The target was a bacterial TIGR00725 family protein.

Target sequence: MIKIGIIGPNKSVCGNDLYDFGENLGKVIAKKDRVFLNGGAGGFMEAVCKGVKSSKETFDGQTIGILQGDNAEEANEFIDIAIPTGMGIARNMILVNSSDIIIAAGGGAGTLSELAFAWQKKKIVLCVTEFGGWSKELAGKNLDHRLKDLLIPVKTIEAIENYIKQM

Starting minibinder sequence: SSDIPIADMTPEQRARLLERMERELHRAFLEGPDPDGDGGEPTPATRALLTPFLAFLLPIVKRMVAPPQ

This is the structural model for those sequences.
Amino acid sequence: MIKIGIIGPNKSVCGNDLYDFGENLGKVIAKKDRVFLNGGAGGFMEAVCKGVKSSKETFDGQTIGILQGDNAEEANEFIDIAIPTGMGIARNMILVNSSDIIIAAGGGAGTLSELAFAWQKKKIVLCVTEFGGWSKELAGKNLDHRLKDLLIPVKTIEAIENYIKQM
Amino acid sequence: SSDIPIADMTPEQRARLLERMERELHRAFLEGPDPDGDGGEPTPATRALLTPFLAFLLPIVKRMVAPPQ
């Protein structure tokens, strides 16, 4: 069972193009040997979950929300299992530690904190570069070996699926 | 665009990048509203939790942009 972390902006920052990308991504990568971990909020987090739950391969419990707040009802409607932490943005440690691989797109300071922590924990992050944000700014930009092998630039859903499939 | 590898940045460029990262993290963790978040300011209890977590995170960010040894 592969645990895939999903990182990206909330509704207020997530434009329609990124939302559509997330929904299509979730539908393609929803395989029976995969579960999806995210912050359980709107925007890109919701879009990917919506895509996953629209797949014929989806199952109950496949989408897991690790929430900042202490009320499970705050999770988007496509989360099967909501874990209310009450830790605020610090919940990002739980998300990163629990993930085998992470997909990140766009994002501001929350995404930056997750990318930094993932880098410290030596987690591979597939950084979608087409929607700006810290995912673009940190992805594969430097030839410094500390970053280039962990924060991998990707442009397409096919590239993401091919990477995960060969794990 | 910002395609300069961190290893090729001048000390001044690294300092500017780090300052921007630290400012964004400080705002998101302690001030609110977080542009990536759903809500307003953290409650006092949440802020008390996040203050030491931000202090833990900042050295990691500093190492991300530091020159290699």
């Amino acid at each position: 069972m592969i645990k895939i972390g999903i990182i990206g902006p909330n509704k207020s920052v997530c434009g329609n193009d990124l939302y559509d990308f997330g929904e299509n991504l979730g539908k393609v990568i929803a395989k029976k040997d995969r579960v999806f971990l995210n912050g359980g909020a709107g925007g890109f987090m919701e879009a990917v979950c919506k895509g996953v739950k629209s797949s014929k391969e989806t199952f109950d419990g496949q989408t897991i929300g690790i929430l900042q707040g202490d009320n499970a009802e705050e999770a988007n409607e496509f989360i099967d299992i909501a874990i209310p932490t009450g830790m605020g943005i610090a919940r990002n440690m739980i998300l990163v530690n629990s993930s085998d691989i992470i997909i990140a797109a766009g994002g501001g300071a929350g995404t930056l904190s997750e990318l930094a922590f993932a880098w410290q924990k030596k987690k591979i992050v597939l950084c979608v570069t087409e929607f700006g944000g810290w995912s673009k700014e940190l992805a594969g930009k430097n030839l410094d070996h500390r970053l280039k092998d962990l924060l991998i630039p990707v442009k397409t859903i096919e590239a993401i699926e091919n990477y995960i499939k060969q794990m | 665009s910002s395609d300069i590898p961190i290893a090729d940045m001048t000390p001044e460029q690294r300092a500017r990048l780090l300052e921007r990262m630290e400012r964004e993290l400080h705002r998101a963790f302690l001030e609110g509203p977080d542009p990536d978040g759903d809500g307003g300011e953290p409650t006092p209890a949440t802020r008390a939790l996040l203050t030491p977590f931000l202090a833990f995170l900042l050295p990691i960010v500093k190492r991300m942009v530091a020159p290699p040894q």

All structures and binding effects described here were computed, not measured.

The first trial introduced p.Ile6Phe + p.Asp36Lys + p.Leu57Ile into the starting binder, the initial reference, and the predicted verdict was steady binding. Loop residue 6 traded target Asn142 for Leu138 and Lys141, while Ile57, in helix 2, kept target Ser113 and added Phe117. Asp36 had hydrogen-bonded to the backbone of target Gly108 and Gly110, whereas lysine found no lasting partner. Either those bonds were dispensable or the other mutations compensated. The reference was kept.

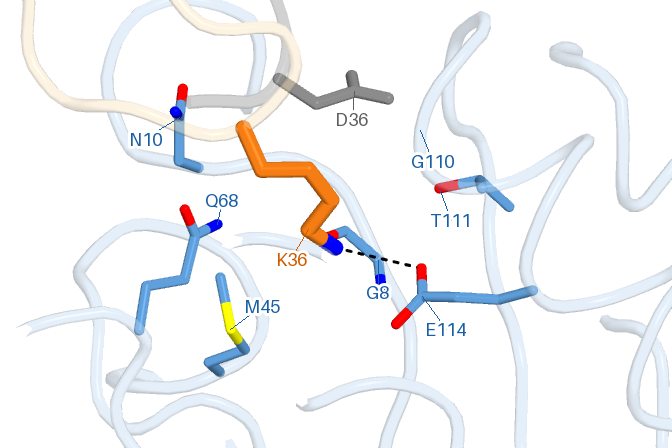
Position 36 in p.Asp36Lys, with the old side chain gray, the new one orange and target residues, including Asn10, Gly110 and Glu114, blue. Only one of the repeated predictions is pictured each time, with dashes for its possible hydrogen bonds; the description keeps to bonds found in a majority of the models.

The combination p.Arg20Lys + p.Met21Ile + p.Glu24Tyr was predicted to destabilize the complex greatly and was dropped. In the reference, all three helix 1 residues lay against target Trp134. Arg20 also formed a salt bridge with target Glu137, Met21 reached Leu112 and Leu138, and Glu24 hydrogen-bonded to the tryptophan. The variant could not be placed reliably, so its contacts were unknown, but a branched isoleucine and a bulky tyrosine may have fitted this patch poorly.

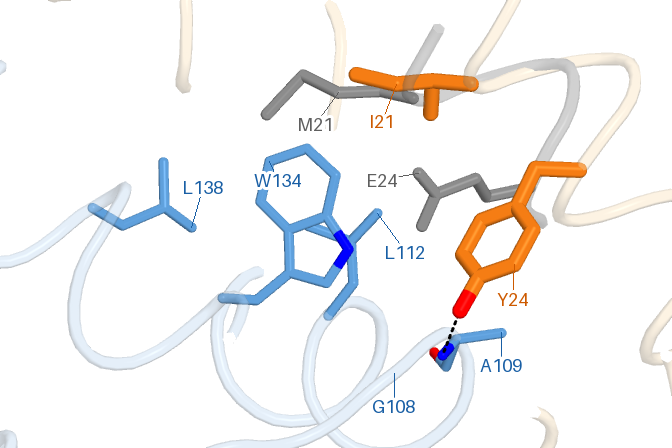
The p.Glu24Tyr and p.Met21Ile sites beside target Leu112, Trp134 and Leu138.

For p.Pro5Thr + p.Leu17Pro, predicted binding was far lower, and the pair was discarded. Loop residue Pro5 had rested on target Lys141 and Asn142, and Leu17 on target Trp134. No dependable binding mode emerged. Proline cannot donate a backbone hydrogen bond, so it plausibly disturbed helix 1 at position 17, although the threonine could also have contributed.

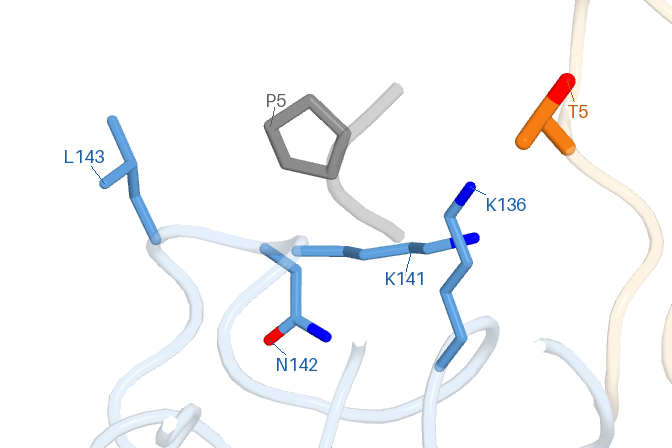
The p.Pro5Thr site near target Lys141, Asn142 and Leu143, with the variant laid onto the reference pose.

The modelled effect of p.Met21Lys + p.Glu24Ala on target engagement was a large reduction, leaving the reference in place. Again the binder's position was uncertain. Lysine put a charge where methionine had met target Leu112, Trp134 and Leu138, and alanine could not reproduce the glutamate's hydrogen bond to Trp134. Either change might have undermined this largely hydrophobic patch.

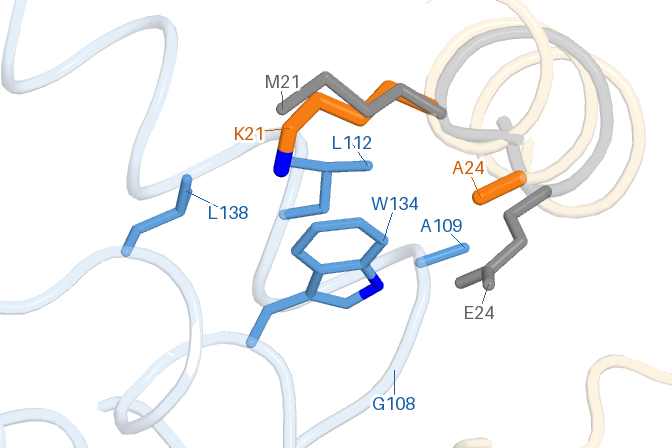
The p.Met21Lys and p.Glu24Ala sites near target Leu112, Trp134 and Leu138, with the variant laid onto the reference pose.

With p.Ala15Arg + p.His26Ala, the model suggested that binding would probably be unaffected. Neither helix 1 position held a lasting target contact before or after, which likely explained the tolerance. Elsewhere, binder Asp34 picked up target Gln68 and Ile89, and binder Met21 lost target Leu138. The mutations were not retained.

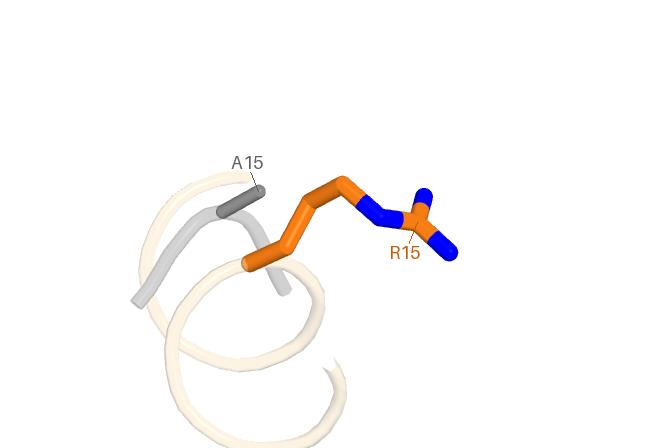
The p.Ala15Arg site, with no target residue close enough to be drawn.

The predicted verdict on p.Pro35Asp + p.Thr46Gln was improved binding. Thr46, in helix 2, had only grazed target Gly86 and Gly88. The longer glutamine hydrogen-bonded to the Gly86 backbone and lay against Met87 and Gly88. Loop residue 35 remained marginal, now brushing target Val13, Gly108 and Ala109, but binder Asp38 gained a hydrogen bond to target Gln68 and a salt bridge with Arg91. Both the glutamine's reach and the altered loop contacts could have helped. This variant became the reference.

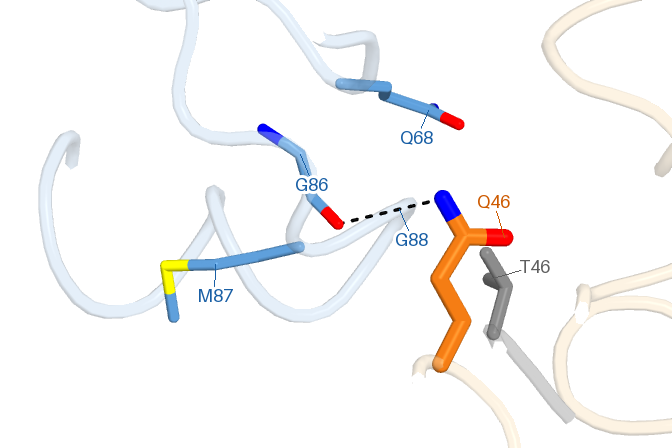
The p.Thr46Gln site beside target Gln68, Gly86, Met87 and Gly88.

In helix 2, p.Leu49Gln + p.Phe56Tyr + p.Ile60Glu destabilized the modelled complex and was rejected. Gln49 gave up the leucine's contacts with target Met87 and Ala90. Glu60 kept target Gln120 but lost Ala116 and Trp119. Tyr56 held on to target Phe117, adding Met93 and a hydrogen bond to Gln120. That gain apparently did not offset putting polar groups on a greasy surface, and binder Gln46 also lost its backbone bond to the target.

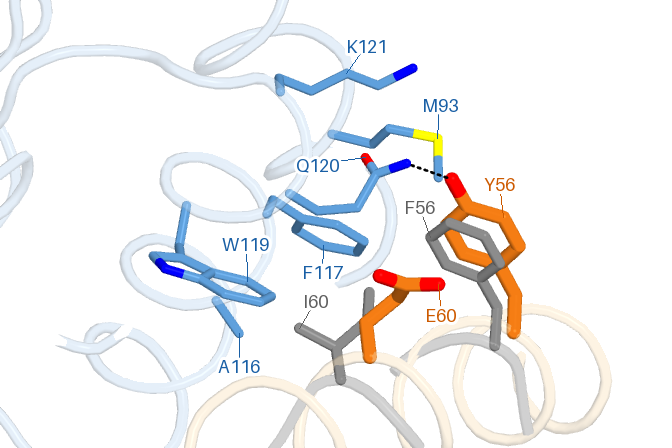
The p.Ile60Glu and p.Phe56Tyr sites beside target Met93, Phe117, Trp119 and Gln120.

For p.Ile6Leu + p.Asp36Leu, computed binding was steady, so the reference stood. Leu6 kept target Leu143 and added Lys141. In this reference, Asp36 had hydrogen-bonded to target Asn10, Gly108 and Thr111; leucine instead lay against Gly110 and Glu114. Binder Asp34 gained bonds to target Asn10 and Gln68 while Asp38 lost its partners, suggesting that the acidic loop could redistribute its contacts.

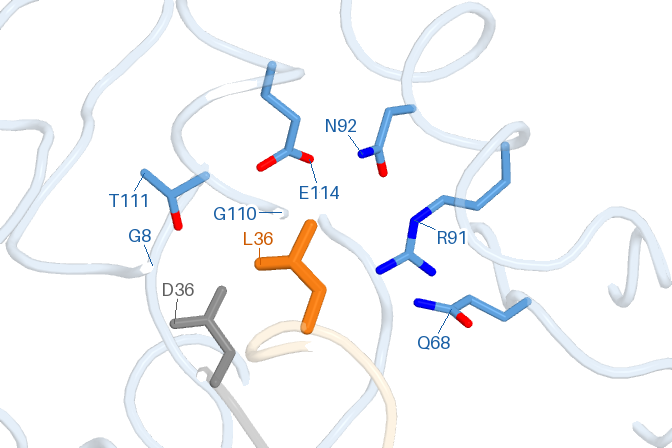
The p.Asp36Leu site near target Gly110, Thr111 and Glu114, with the old binder laid onto the new pose.

Predicted target engagement was sharply reduced by p.Met21Phe + p.Leu25Ile + p.Asp36Pro, and the set was abandoned. Met21 had contacted target Leu112 and Trp134, Leu25 target Leu112 and Ser113, and Asp36 the glycine-rich target loop around Gly108. No trustworthy placement was obtained. Since lysine and leucine had been tolerated at 36, losing the aspartate seemed an insufficient explanation. Proline's rigidity or the reshaped helix 1 face was more plausible.

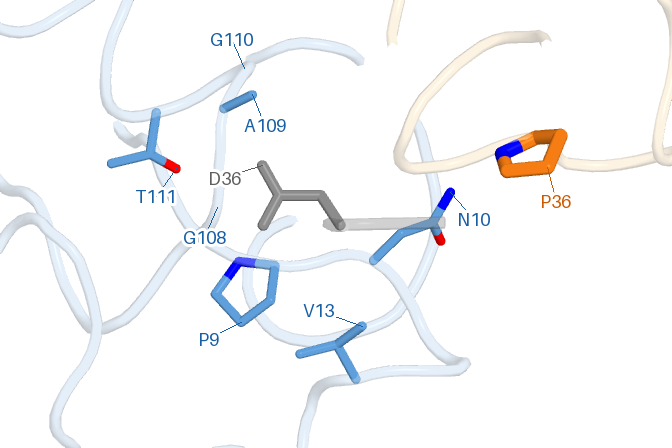
The p.Asp36Pro site near target Asn10, Gly108 and Thr111, with the variant laid onto the reference pose.

With p.Ala7Pro + p.His26Thr + p.Phe53Val, binding was expected to be much improved. Loop residue Pro7 met target Asn142, where alanine had made no lasting contact, and position 26 stayed off the interface. In helix 2, Val53 kept target Ala90 but gave up Met93 and Phe117. Meanwhile binder Asp34 replaced Asp38 as the partner of target Gln68, and Asp35 formed a backbone bond with target Asn10. Proline may have stiffened its loop, and the smaller valine may have let the binder settle differently, but neither was tested alone. All three were carried into the new reference.

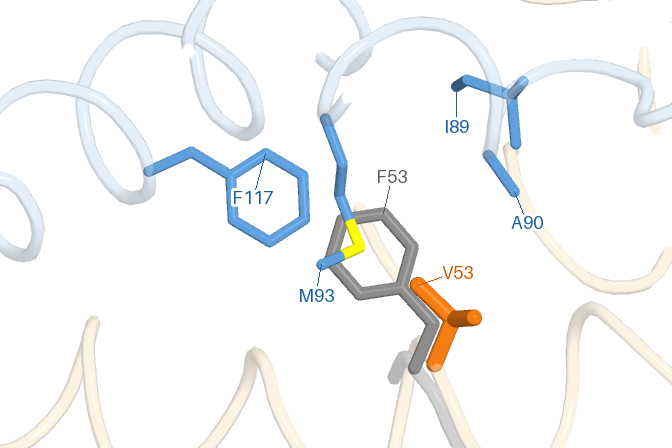
The p.Phe53Val site beside target Ile89, Ala90, Met93 and Phe117.

The computed verdict on p.Leu49Ile + p.Ala55Pro was worsened binding, and neither was adopted. Residue 49 still touched target Met87, and residue 55 had no stable partner in either form. Farther away, binder Ile6 lost target Leu143, and Asp34 lost target Gln68 and Ile89. A proline within helix 2 could have bent it enough to disturb those distant contacts.

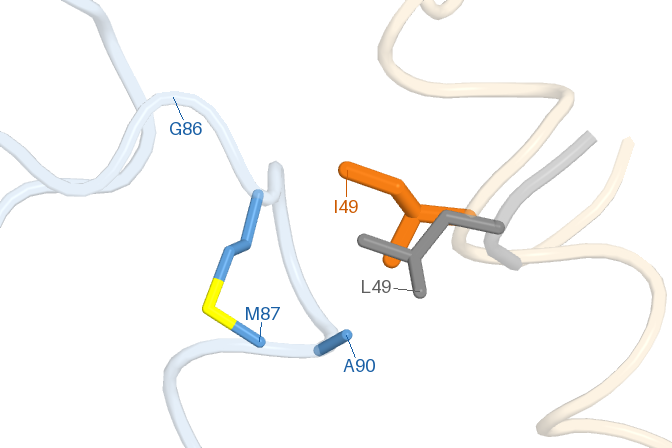
The p.Leu49Ile site beside target Gly86, Met87 and Ala90.

The pair p.Pro33Lys + p.Arg63Ala left the predicted complex about as stable as the reference, which was retained. Loop position 33 stayed clear of the target. In helix 2, Ala63 still touched target Trp119, so the arginine's length and charge appeared unnecessary. Binder Asp34 swapped target Gln68 and Ile89 for backbone bonds to Ala109 and Gly110.

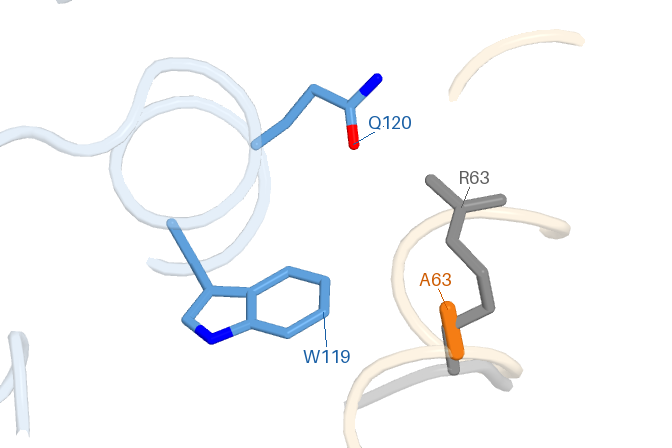
The p.Arg63Ala site beside target Trp119 and Gln120.

For p.Leu50Phe + p.Phe56Trp + p.Val61Asn, all in helix 2, modelled binding was much lower, and the set was rejected. Phe50 added target Met87 and Gly88 to the leucine's Ile89 and Ala90. Trp56 added target Gln120 and Lys121 to Met93 and Phe117, while Asn61 lost the valine's faint touch on target Ala116. However, the binder shifted, and its Ile6 and Asp34 lost contacts. The larger rings may have displaced the helix, so touching more of the target did not mean fitting it better.

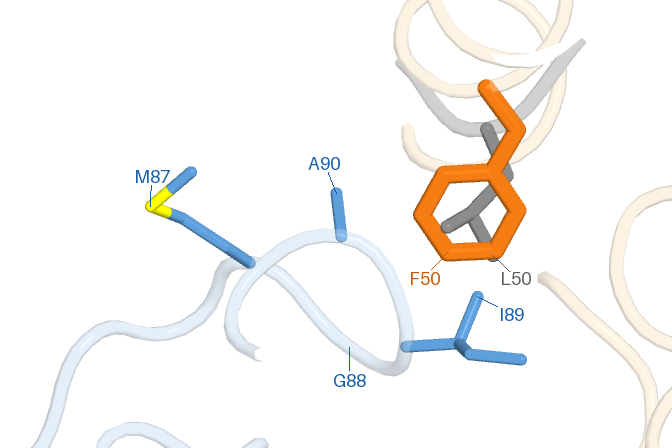
The p.Leu50Phe site beside target Met87, Gly88, Ile89 and Ala90.

The predicted effect of p.Pro5Met + p.Arg20Tyr + p.Asp36Glu was greatly reduced engagement, and the reference stayed. The variant had no reliable placement. Pro5 had only skimmed target Lys141, but Arg20 had lain against target Trp134 and paired with Glu137, a salt bridge that tyrosine cannot form. Asp36 had bonded to target Arg91 and Asn92 while sitting near Glu114, so a longer acid might have increased repulsion. These explanations could not be separated.

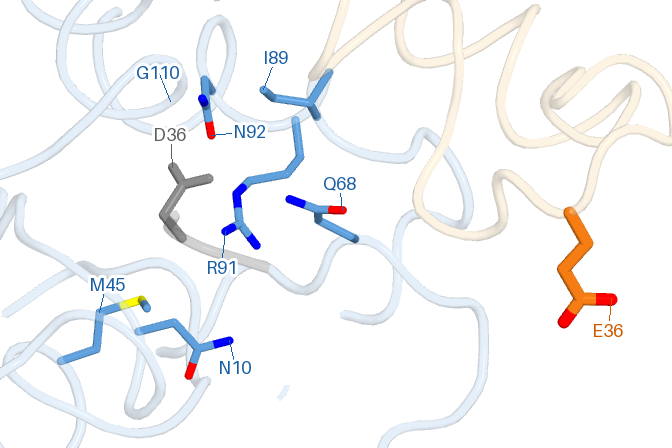
The p.Asp36Glu site near target Arg91, Asn92 and Gly110, with the variant laid onto the reference pose.

With p.Leu49Ile + p.Phe56Glu, binding was expected to remain essentially unaffected. Ile49 preserved the contact with target Met87. Glu56 lost target Phe117 and only brushed Met93, which binder Val53 now reached, and binder Asp35 lost bonds to target Gly110 and Thr111. The contacts did not explain why these losses cost so little. Tolerance of Ile49 here pointed to Pro55 as the likelier cause of the earlier decline. The pair was not carried forward.

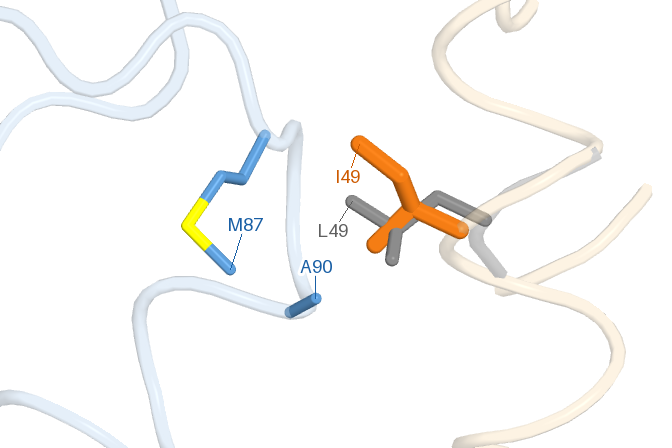
The p.Leu49Ile site beside target Met87 and Ala90.

The combination p.Pro7Gly + p.Leu25Ile + p.Ile60Arg was predicted to destabilize the complex severely and was discarded. Gly7 only grazed target Asn142, and Ile25 kept target Leu112 but lost Ala109 and Ser113. Arg60 retained target Gln120 while losing Ala116, Phe117 and Trp119. Like glutamate earlier, a charged residue at 60 seemed ill suited to this hydrophobic patch, although all three sites lost contact.

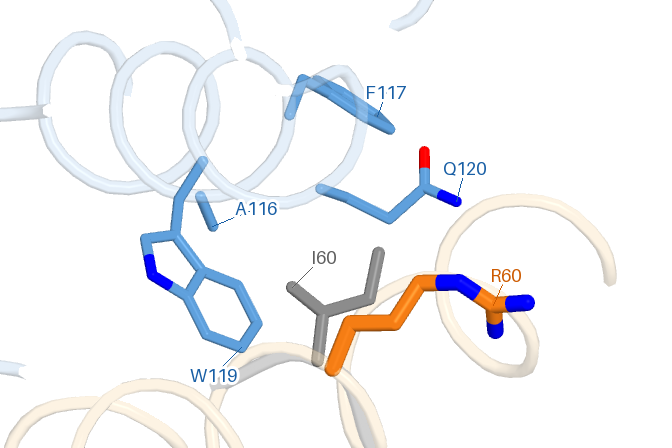
The p.Ile60Arg site beside target Ala116, Phe117, Trp119 and Gln120.

The best design carried p.Ala7Pro + p.His26Thr + p.Pro35Asp + p.Thr46Gln + p.Phe53Val. It was predicted to bind far better than the start, with a confidently modelled interface.

Final sequence: SSDIPIPDMTPEQRARLLERMERELTRAFLEGPDDDGDGGEPTPAQRALLTPVLAFLLPIVKRMVAPPQ

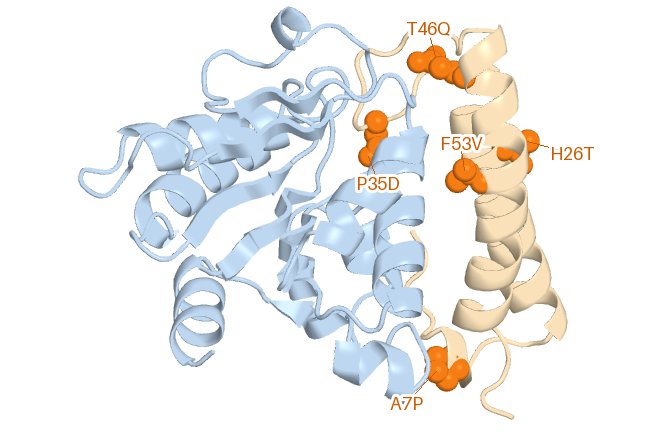
The whole final complex, with the target pale blue, the binder pale orange and side chains that differ from the start as orange spheres.

Overall, the predictions favored two largely hydrophobic helical faces joined by an acidic loop, though mutations were only ever tested in groups. On helix 1, they favored keeping binder Leu17, Arg20, Met21 and Glu24 around target Trp134, with the arginine paired to Glu137, and Leu25 and Phe29 against the target's Leu112, Ser113 and Ile89. Every set that altered 17, 20, 21, 24 or 25 fared far worse. Ahead of this helix, they favored a hydrophobic residue at 6 and proline at 7, beside target Leu143 and Asn142.

In the connecting loop, the preferred design used small hydrogen-bonding side chains. Binder Asp34 met target Gln68, and Asp35 engaged the backbone from target Gly108 to Thr111, where amide groups suit a carboxylate. Position 36 was more permissive.

On helix 2, the predictions favored binder Gln46 reaching the backbone of target Gly86, and moderately sized aliphatic residues at 49, 50, 53 and 57 along target Met87, Ile89, Ala90 and Phe117. Binder Ile60 and Met64 covered target Ala116 and Trp119, while positions 56 and 63 accepted substitution. The changes to avoid, judging from the disfavored sets, were prolines within the helices, charges at 21 or 60, and enlarging 50 and 56 together.